# Shaping a nanobody against a bacterial thymidylate synthase

The target was a bacterial protein annotated as thymidylate synthase, and the binder was a 113-residue nanobody. All structures and binding changes described here were computed, not measured in the laboratory.

Target sequence: MQITHLLEYTSRTQLRQWLAENHQTAKECWVTVNRSKQPRTDCIPYVEAVEEALCFGWIDSTVKRLPDGRCAQRLSPRRKSSHWTDLNLQRCRSLAERGLMTEAGWQAMPE

Starting nanobody: EVQLVESGGGVVQPGGSLRLSCVASRISSISSYMAWYRQTPGNQRDWLATIGKSGIKLYADSVKGRFTVSRDNAKNTVYLQMNSLRPEDTALYYCRDVIRDYWGQGTLVTVSS

A model of the two together, with the target as the first chain:
């Protein structure tokens, strides 16, 4: 799987804006994330990227390690038949309580 | 245009119960996800609960165990059963269609001795 466009963001706010503008038309994105416990300032914490994806009805999938130690995280629209874990439902509950969920996020939740 | 009308608010003593209703009109069915919010003066609207058509129910920590959301799709109605009410539950309560992004006008709940 080839990384065609890598979003090198440093805050969840940048990713949220990209998703707000592109979630209906884009087929995927790759975003730089930190999957380690050591904090980094040059990419987004992995959990925050997952949270923003859920807010817009997207999901994380493939991850690739970059030469500089960061990870490229693939995000794409959630398929209607995708399995919902208890963890993702609890993330949606937390996001709703924080006022972050969007109409697209609710639309993607299980019927 | 969808109309959401909340009802069932009123004055109740601490420890009491109320059942709110939200009736949707001008649509054939309510959305797959419907929610309740509340607002006190000077503050943002706080999310309380969301209910899905398939029976998924999500609650804010502040109301979990005390409030129960339910829906009757045949009547285009969503309910909020509020038990063990406290003075801090005093607020204007709103129903929201979170898919269409429509709000009702609200129903006032006052919890006081």
């Amino acid at each position: 799987m080839q990384i065609t466009h890598l979003l090198e963001y440093t805050s969840r706010t940048q990713l949220r804006q990209w998703l707000a503008e592109n979630h209906q038309t884009a087929k995927e994105c790759w975003v730089t994330v930190n999957r380690s416990k050591q904090p980094r300032t040059d990419c987004i914490p992995y959990v925050e990227a997952v949270e923003e994806a859920l807010c817009f009805g997207w999901i994380d999938s493939t991850v690739k390690r970059l030469p500089d130690g960061r990870c490229a995280q693939r995000l794409s629209p959630r398929r209607k038949s995708s399995h919902w874990t208890d963890l993702n439902l609890q993330r949606c509950r937390s996001l709703a309580e924080r006022g972050l969920m969007t109409e697209a996020g609710w639309q993607a939740m299980p019927e | 245009e969808v109309q959401l009308v909340e009802s069932g608010g009123g004055v109740v003593q601490p420890g009491g119960s109320l059942r709110l209703s939200c009736v949707a009109s001008r649509i054939s069915s309510i959305s797959s996800y419907m929610a309740w919010y509340r607002q006190t003066p000077g503050n943002q609207r706080d999310w309380l609960a969301t209910i899905g058509k398939s029976g998924i129910k999500l609650y804010a920590d502040s109301v979990k165990g005390r409030f129960t959301v339910s829906r009757d799709n045949a009547k285009n109605t969503v309910y909020l059963q509020m038990n063990s009410l406290r003075p801090e539950d005093t607020a204007l309560y709103y129903c929201r269609d979170v898919i269409r992004d429509y709000w009702g006008q609200g129903t006032l709940v006052t919890v006081s001795s």

Residues are numbered sequentially along each chain, not by an antibody scheme. The site comprised a helical surface of the target (L89, C92, R93, A96, E97, E103, W106 and Q107) and the loop ending the chain shown (M109, P110 and E111).

In the starting design, the nanobody's framework residue W47 lay against target R93, A96 and E97, while its D61 formed a salt bridge with R93. Binder T50, L58, V98 and I99 surrounded target W106, and binder Y33, S54 and I56 met the terminal loop. This design served as the first lead, and each mutant was made from, and compared with, the current lead.

## 1. Y33->L + S54->Y

This pair of binder replacements was predicted to diminish binding sharply. In CDR1, Y33 had rested on target M109 and P110 and hydrogen-bonded to the P110 backbone. In CDR2, S54 had bonded to the backbone of target E111. The mutant could not be placed reliably on the target. Leucine cannot form a side-chain hydrogen bond and tyrosine is much bulkier than serine, so either could have been responsible.

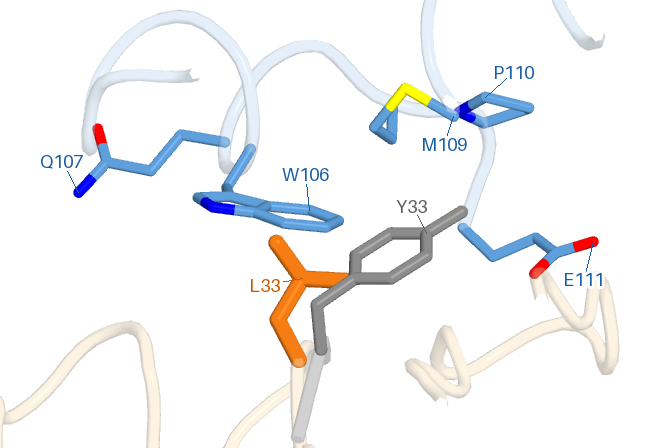
Y33->L near target W106, Q107 and M109 to E111, with the old side chain gray, the new one orange and target residues blue. Each close-up shows one of several predicted models, with close polar atoms joined by dashes; some don't hold up in repeat predictions, and the text doesn't count them.

## 2. D101->G

Predicted binding was essentially unchanged by D101->G in CDR3. The aspartate had lain against target E103, bringing two negative charges together, whereas glycine only grazed it. Any relief from repulsion may have been offset by lost contact.

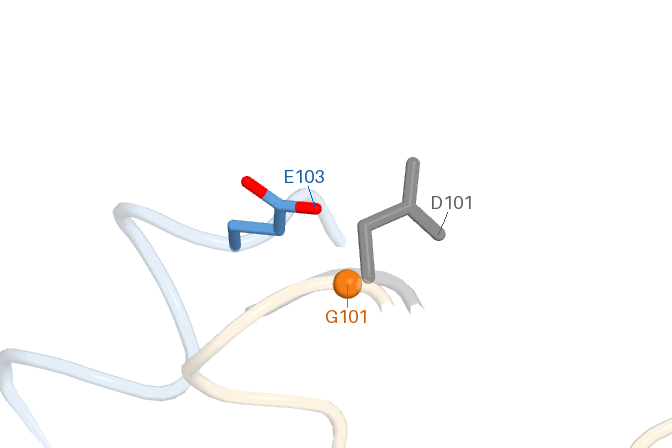
D101->G beside target E103.

## 3. I56->F

I56->F in CDR2 was predicted to boost binding. Isoleucine had reached only target P110. Phenylalanine spread across L89, M109, P110 and E111, and its backbone hydrogen-bonded to that of E111. The broad ring probably suited this largely nonpolar patch between helix and loop.

Binder Y33 also gained hydrogen bonds to the target backbone at Q107 and M109. The bond from binder S54 to E111 was lost, as were the contacts of I99 with W106 and D101 with E103. This mutant became the current lead.

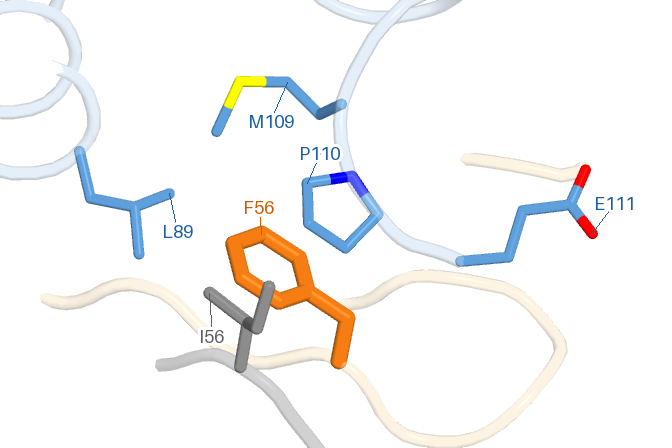
I56->F with target L89, M109, P110 and E111.

## 4. D101->G

In the F56 background, D101->G again made little difference to predicted binding. The aspartate had remained near target E103, while glycine made no lasting contact. The like-charge pairing apparently cost little.

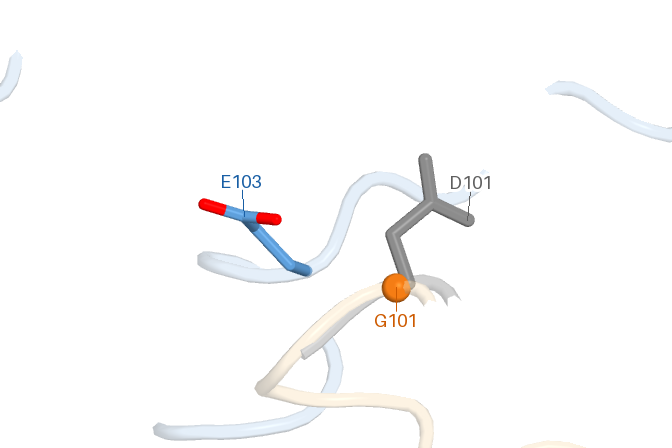
D101->G and target E103 in the F56 background.

## 5. F56->Y + I99->N

A large drop in binding was predicted for F56->Y + I99->N. Tyrosine kept the contacts with target P110 and E111 but lost L89 and M109. In CDR3, isoleucine had pressed against target Q107, whereas asparagine only brushed Q107 and E103. Binder Y33 also lost its bond to the Q107 backbone. Both replacements added polarity where hydrocarbon had made contact, a plausible cause, though their effects were not separated.

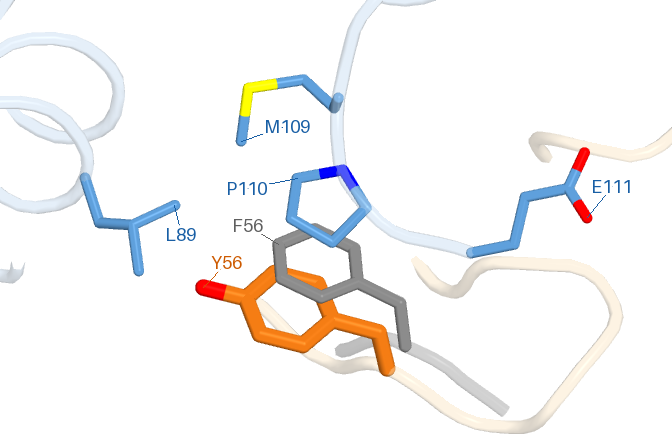
F56->Y with target L89, M109, P110 and E111.

## 6. Y59->R

Y59->R in CDR2 left predicted binding about level. Tyrosine had hydrogen-bonded to target R93 through its backbone, and arginine made only a glancing contact there. Binder L58 gained a contact with target C92, which may have compensated.

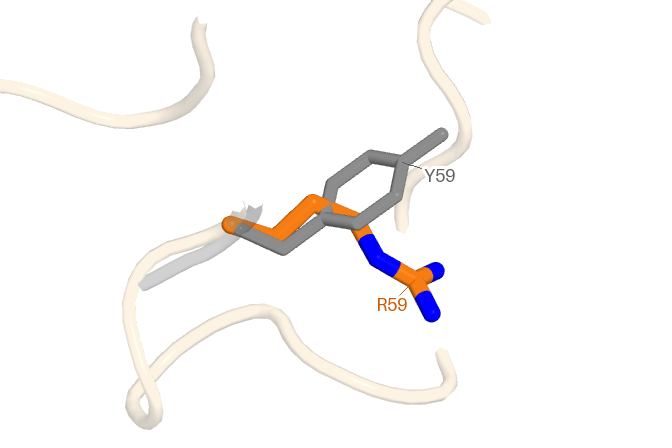
Y59->R, with no target residue close enough to be drawn.

## 7. Y33->F + L58->Q

Together, Y33->F and L58->Q were predicted to diminish binding. In the current lead, Y33 lay against target W106, Q107 and M109, hydrogen-bonding to K80 and to the backbone of Q107 and M109. The mutant adopted a different pose, with F33 against target T102 and E103. At CDR2 position 58, glutamine kept leucine's contact with target W106 but not R93. Removing the tyrosine hydroxyl may have released an anchor, although Q58 could also have contributed.

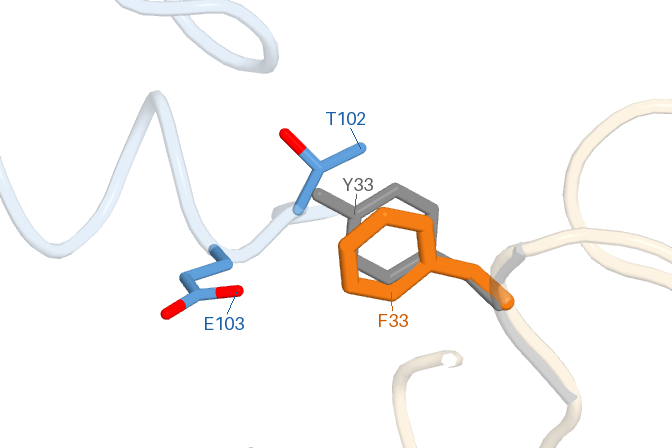
Y33->F with target T102 and E103, the old binder laid onto the new pose.

## 8. K53->R

The conservative CDR2 replacement K53->R had no appreciable predicted effect. Arginine lost lysine's close fit against target E111 but preserved the salt bridge, suggesting that either positive side chain could serve.

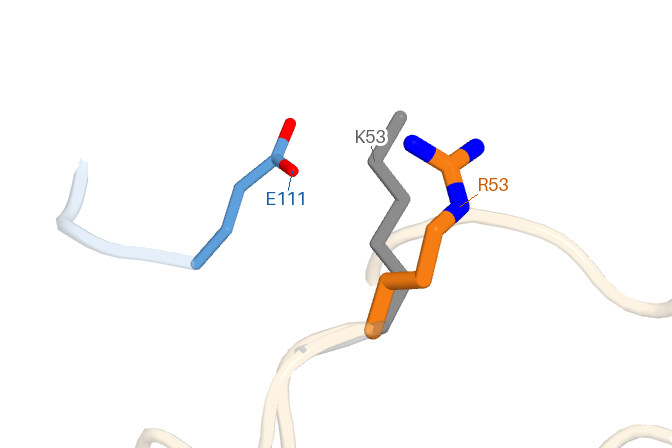
K53->R beside target E111.

## 9. Y33->I

On its own, Y33->I was predicted to diminish binding. Isoleucine still touched target W106 and Q107, but it lost M109 and all the hydrogen bonds tyrosine had made. Binder L58 picked up a contact with M109, which did not make up the difference. Nonpolar bulk alone seemed insufficient beside this exposed target backbone.

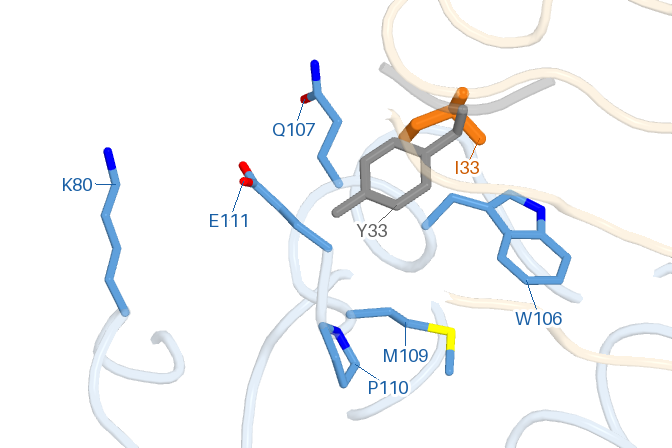
Y33->I among target K80, W106, Q107, M109, P110 and E111.

## 10. L58->R

With L58->R, predicted binding stayed much the same. Arginine kept the contact with target W106 but lost the one with R93, and the nanobody took a different pose. The contacts did not explain why this rearrangement carried no penalty.

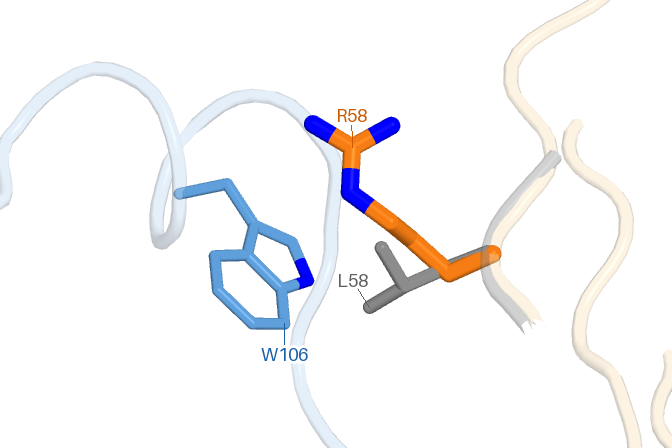
L58->R with target W106, the old binder laid onto the new pose.

## 11. Y33->H + S54->K

The combination Y33->H + S54->K was predicted to boost binding. Histidine gave up tyrosine's links to target K80 and Q107, but it hydrogen-bonded to the backbone of W106, M109 and P110 while resting against W106 and M109. Its compact ring, with two nitrogens, may have better matched the backbone groups where the helix ends.

Lysine kept the contact and backbone hydrogen bond that S54 made with target E111 in the current lead. Its charge could complement that glutamate, although no new salt bridge appeared. Target W106 regained contact with binder I99 and lost it with L58. Neither replacement was tested alone, so the credit belonged to the pair, and both were carried forward in the new lead.

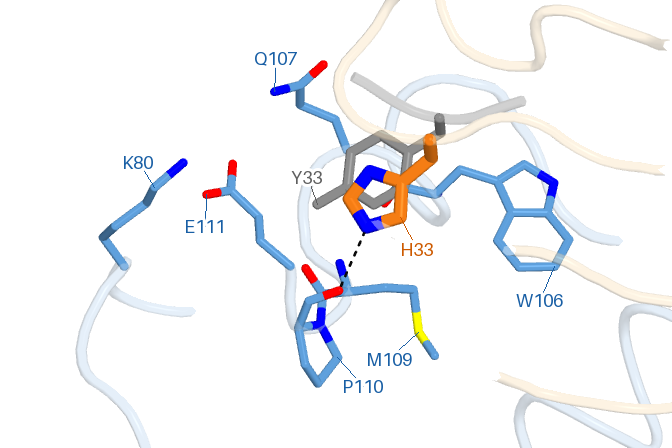
Y33->H among target K80, W106, Q107, M109, P110 and E111.

## 12. T50->V + G55->R

These two CDR2 replacements were close to neutral for predicted binding. Valine, similar in shape to threonine, still met target W106. Arginine retained glycine's backbone hydrogen bond with target E111, an interaction that needs no particular side chain.

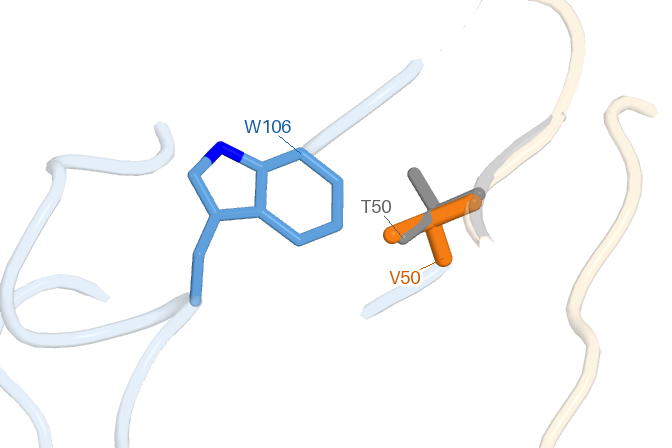
T50->V beside target W106.

## 13. S32->A + L58->I

No clear change in binding was predicted for S32->A + L58->I. In CDR1, serine had skimmed target Q107 and E111, while alanine sat more firmly against E111. Isoleucine reproduced leucine's contact with target R93, and binder H33 gained one with Q107. These small additions brought no evident benefit.

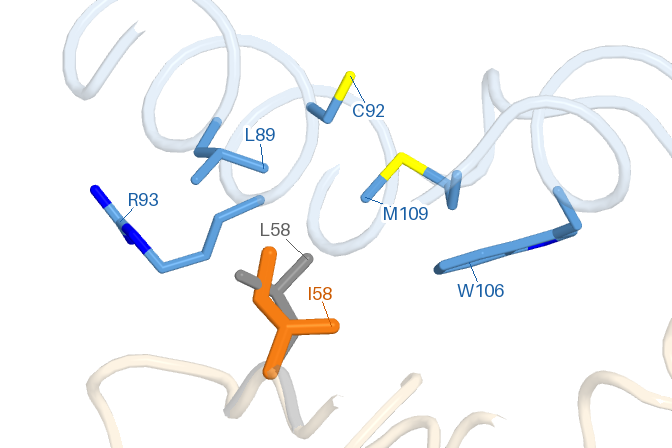
L58->I with target L89, C92, R93, W106 and M109.

## 14. G52->S + F56->I

G52->S + F56->I was predicted to diminish binding greatly. In CDR2, serine turned glycine's faint contact with target E111 into a close one with a hydrogen bond to its backbone. Isoleucine, however, reached only P110, giving up L89, M109 and E111. Binder H33 lost its bond to M109, G55 lost its bond to E111, and K53 no longer lay against E111. Mutant 3 pointed to the missing phenylalanine as a likely cause, though S52 may also have disturbed the loop.

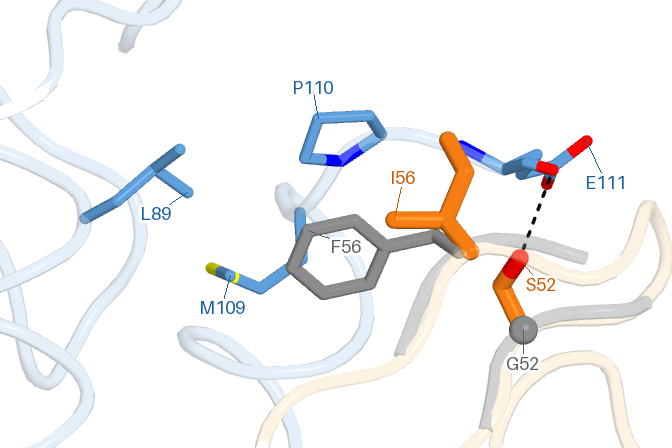
F56->I + G52->S with target L89, M109, P110 and E111.

## 15. K53->R + V98->L

Predicted binding held steady with K53->R + V98->L. Arginine preserved the salt bridge to target E111, though not lysine's close fit or backbone bond. In CDR3, leucine took over valine's contact with target W106, and binder H33 gained one with Q107.

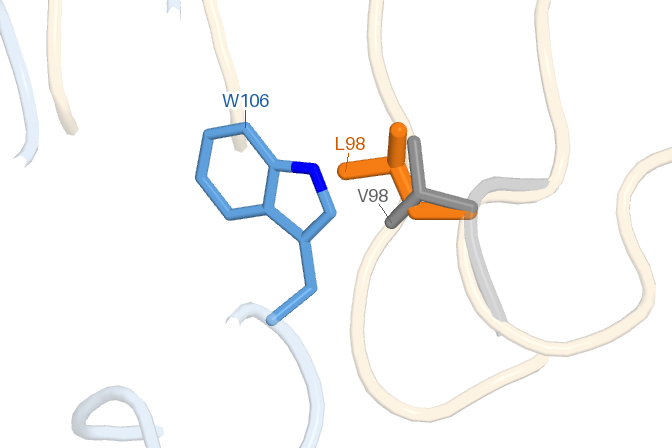
V98->L beside target W106 in the double mutant.

## 16. V98->L

Alone, V98->L likewise had little predicted effect. Leucine met target W106 as valine had, and binder H33 again touched Q107. The tryptophan seemed to accept either aliphatic partner.

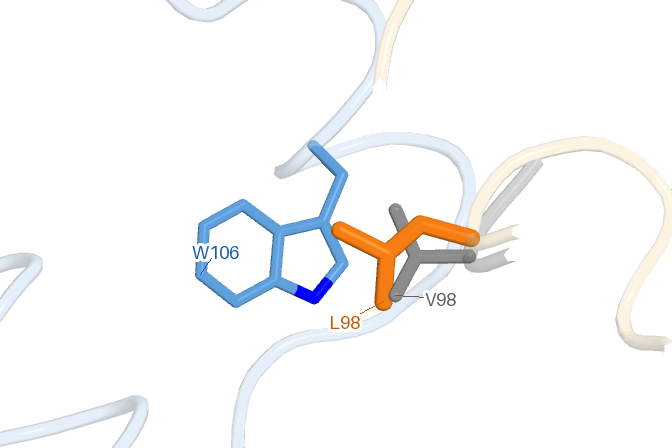
V98->L beside target W106 in the single mutant.

## What the target wants from a binder

The best design was mutant 11, carrying Y33->H + S54->K + I56->F. It was predicted to bind far better than the starting nanobody, and its interface was modelled with confidence.

Final nanobody: EVQLVESGGGVVQPGGSLRLSCVASRISSISSHMAWYRQTPGNQRDWLATIGKKGFKLYADSVKGRFTVSRDNAKNTVYLQMNSLRPEDTALYYCRDVIRDYWGQGTLVTVSS

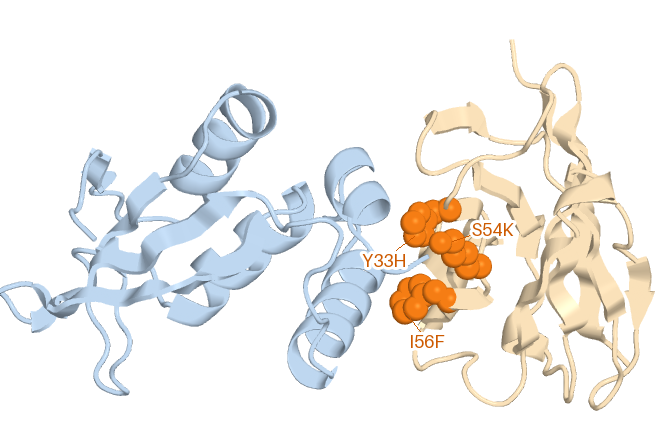
The final complex, with the target pale blue, the binder pale orange and side chains that differ from the start as orange spheres.

The predictions favored a firm hold on the target's terminal loop. Binder position 56 did best with phenylalanine, spanning target L89 and M109 to E111. Position 33 favored a ring able to hydrogen-bond to the target backbone: tyrosine served, and histidine paired with K54 did better. Binder residues 53 to 56 held target E111 through their backbones, while lysine or arginine at 53 supplied a salt bridge.

On the helical surface, target W106 accepted threonine or valine at binder position 50 and valine or leucine at 98, alongside I99. Framework W47 and D61 engaged the region around target R93 throughout the leads' first and final forms, but were never varied. Removing the negative charge at binder 101 brought no predicted gain.

The predictions argued against side chains at 33 that cannot hydrogen-bond, against returning to isoleucine at 56, and against adding polarity at 56 and 99 together.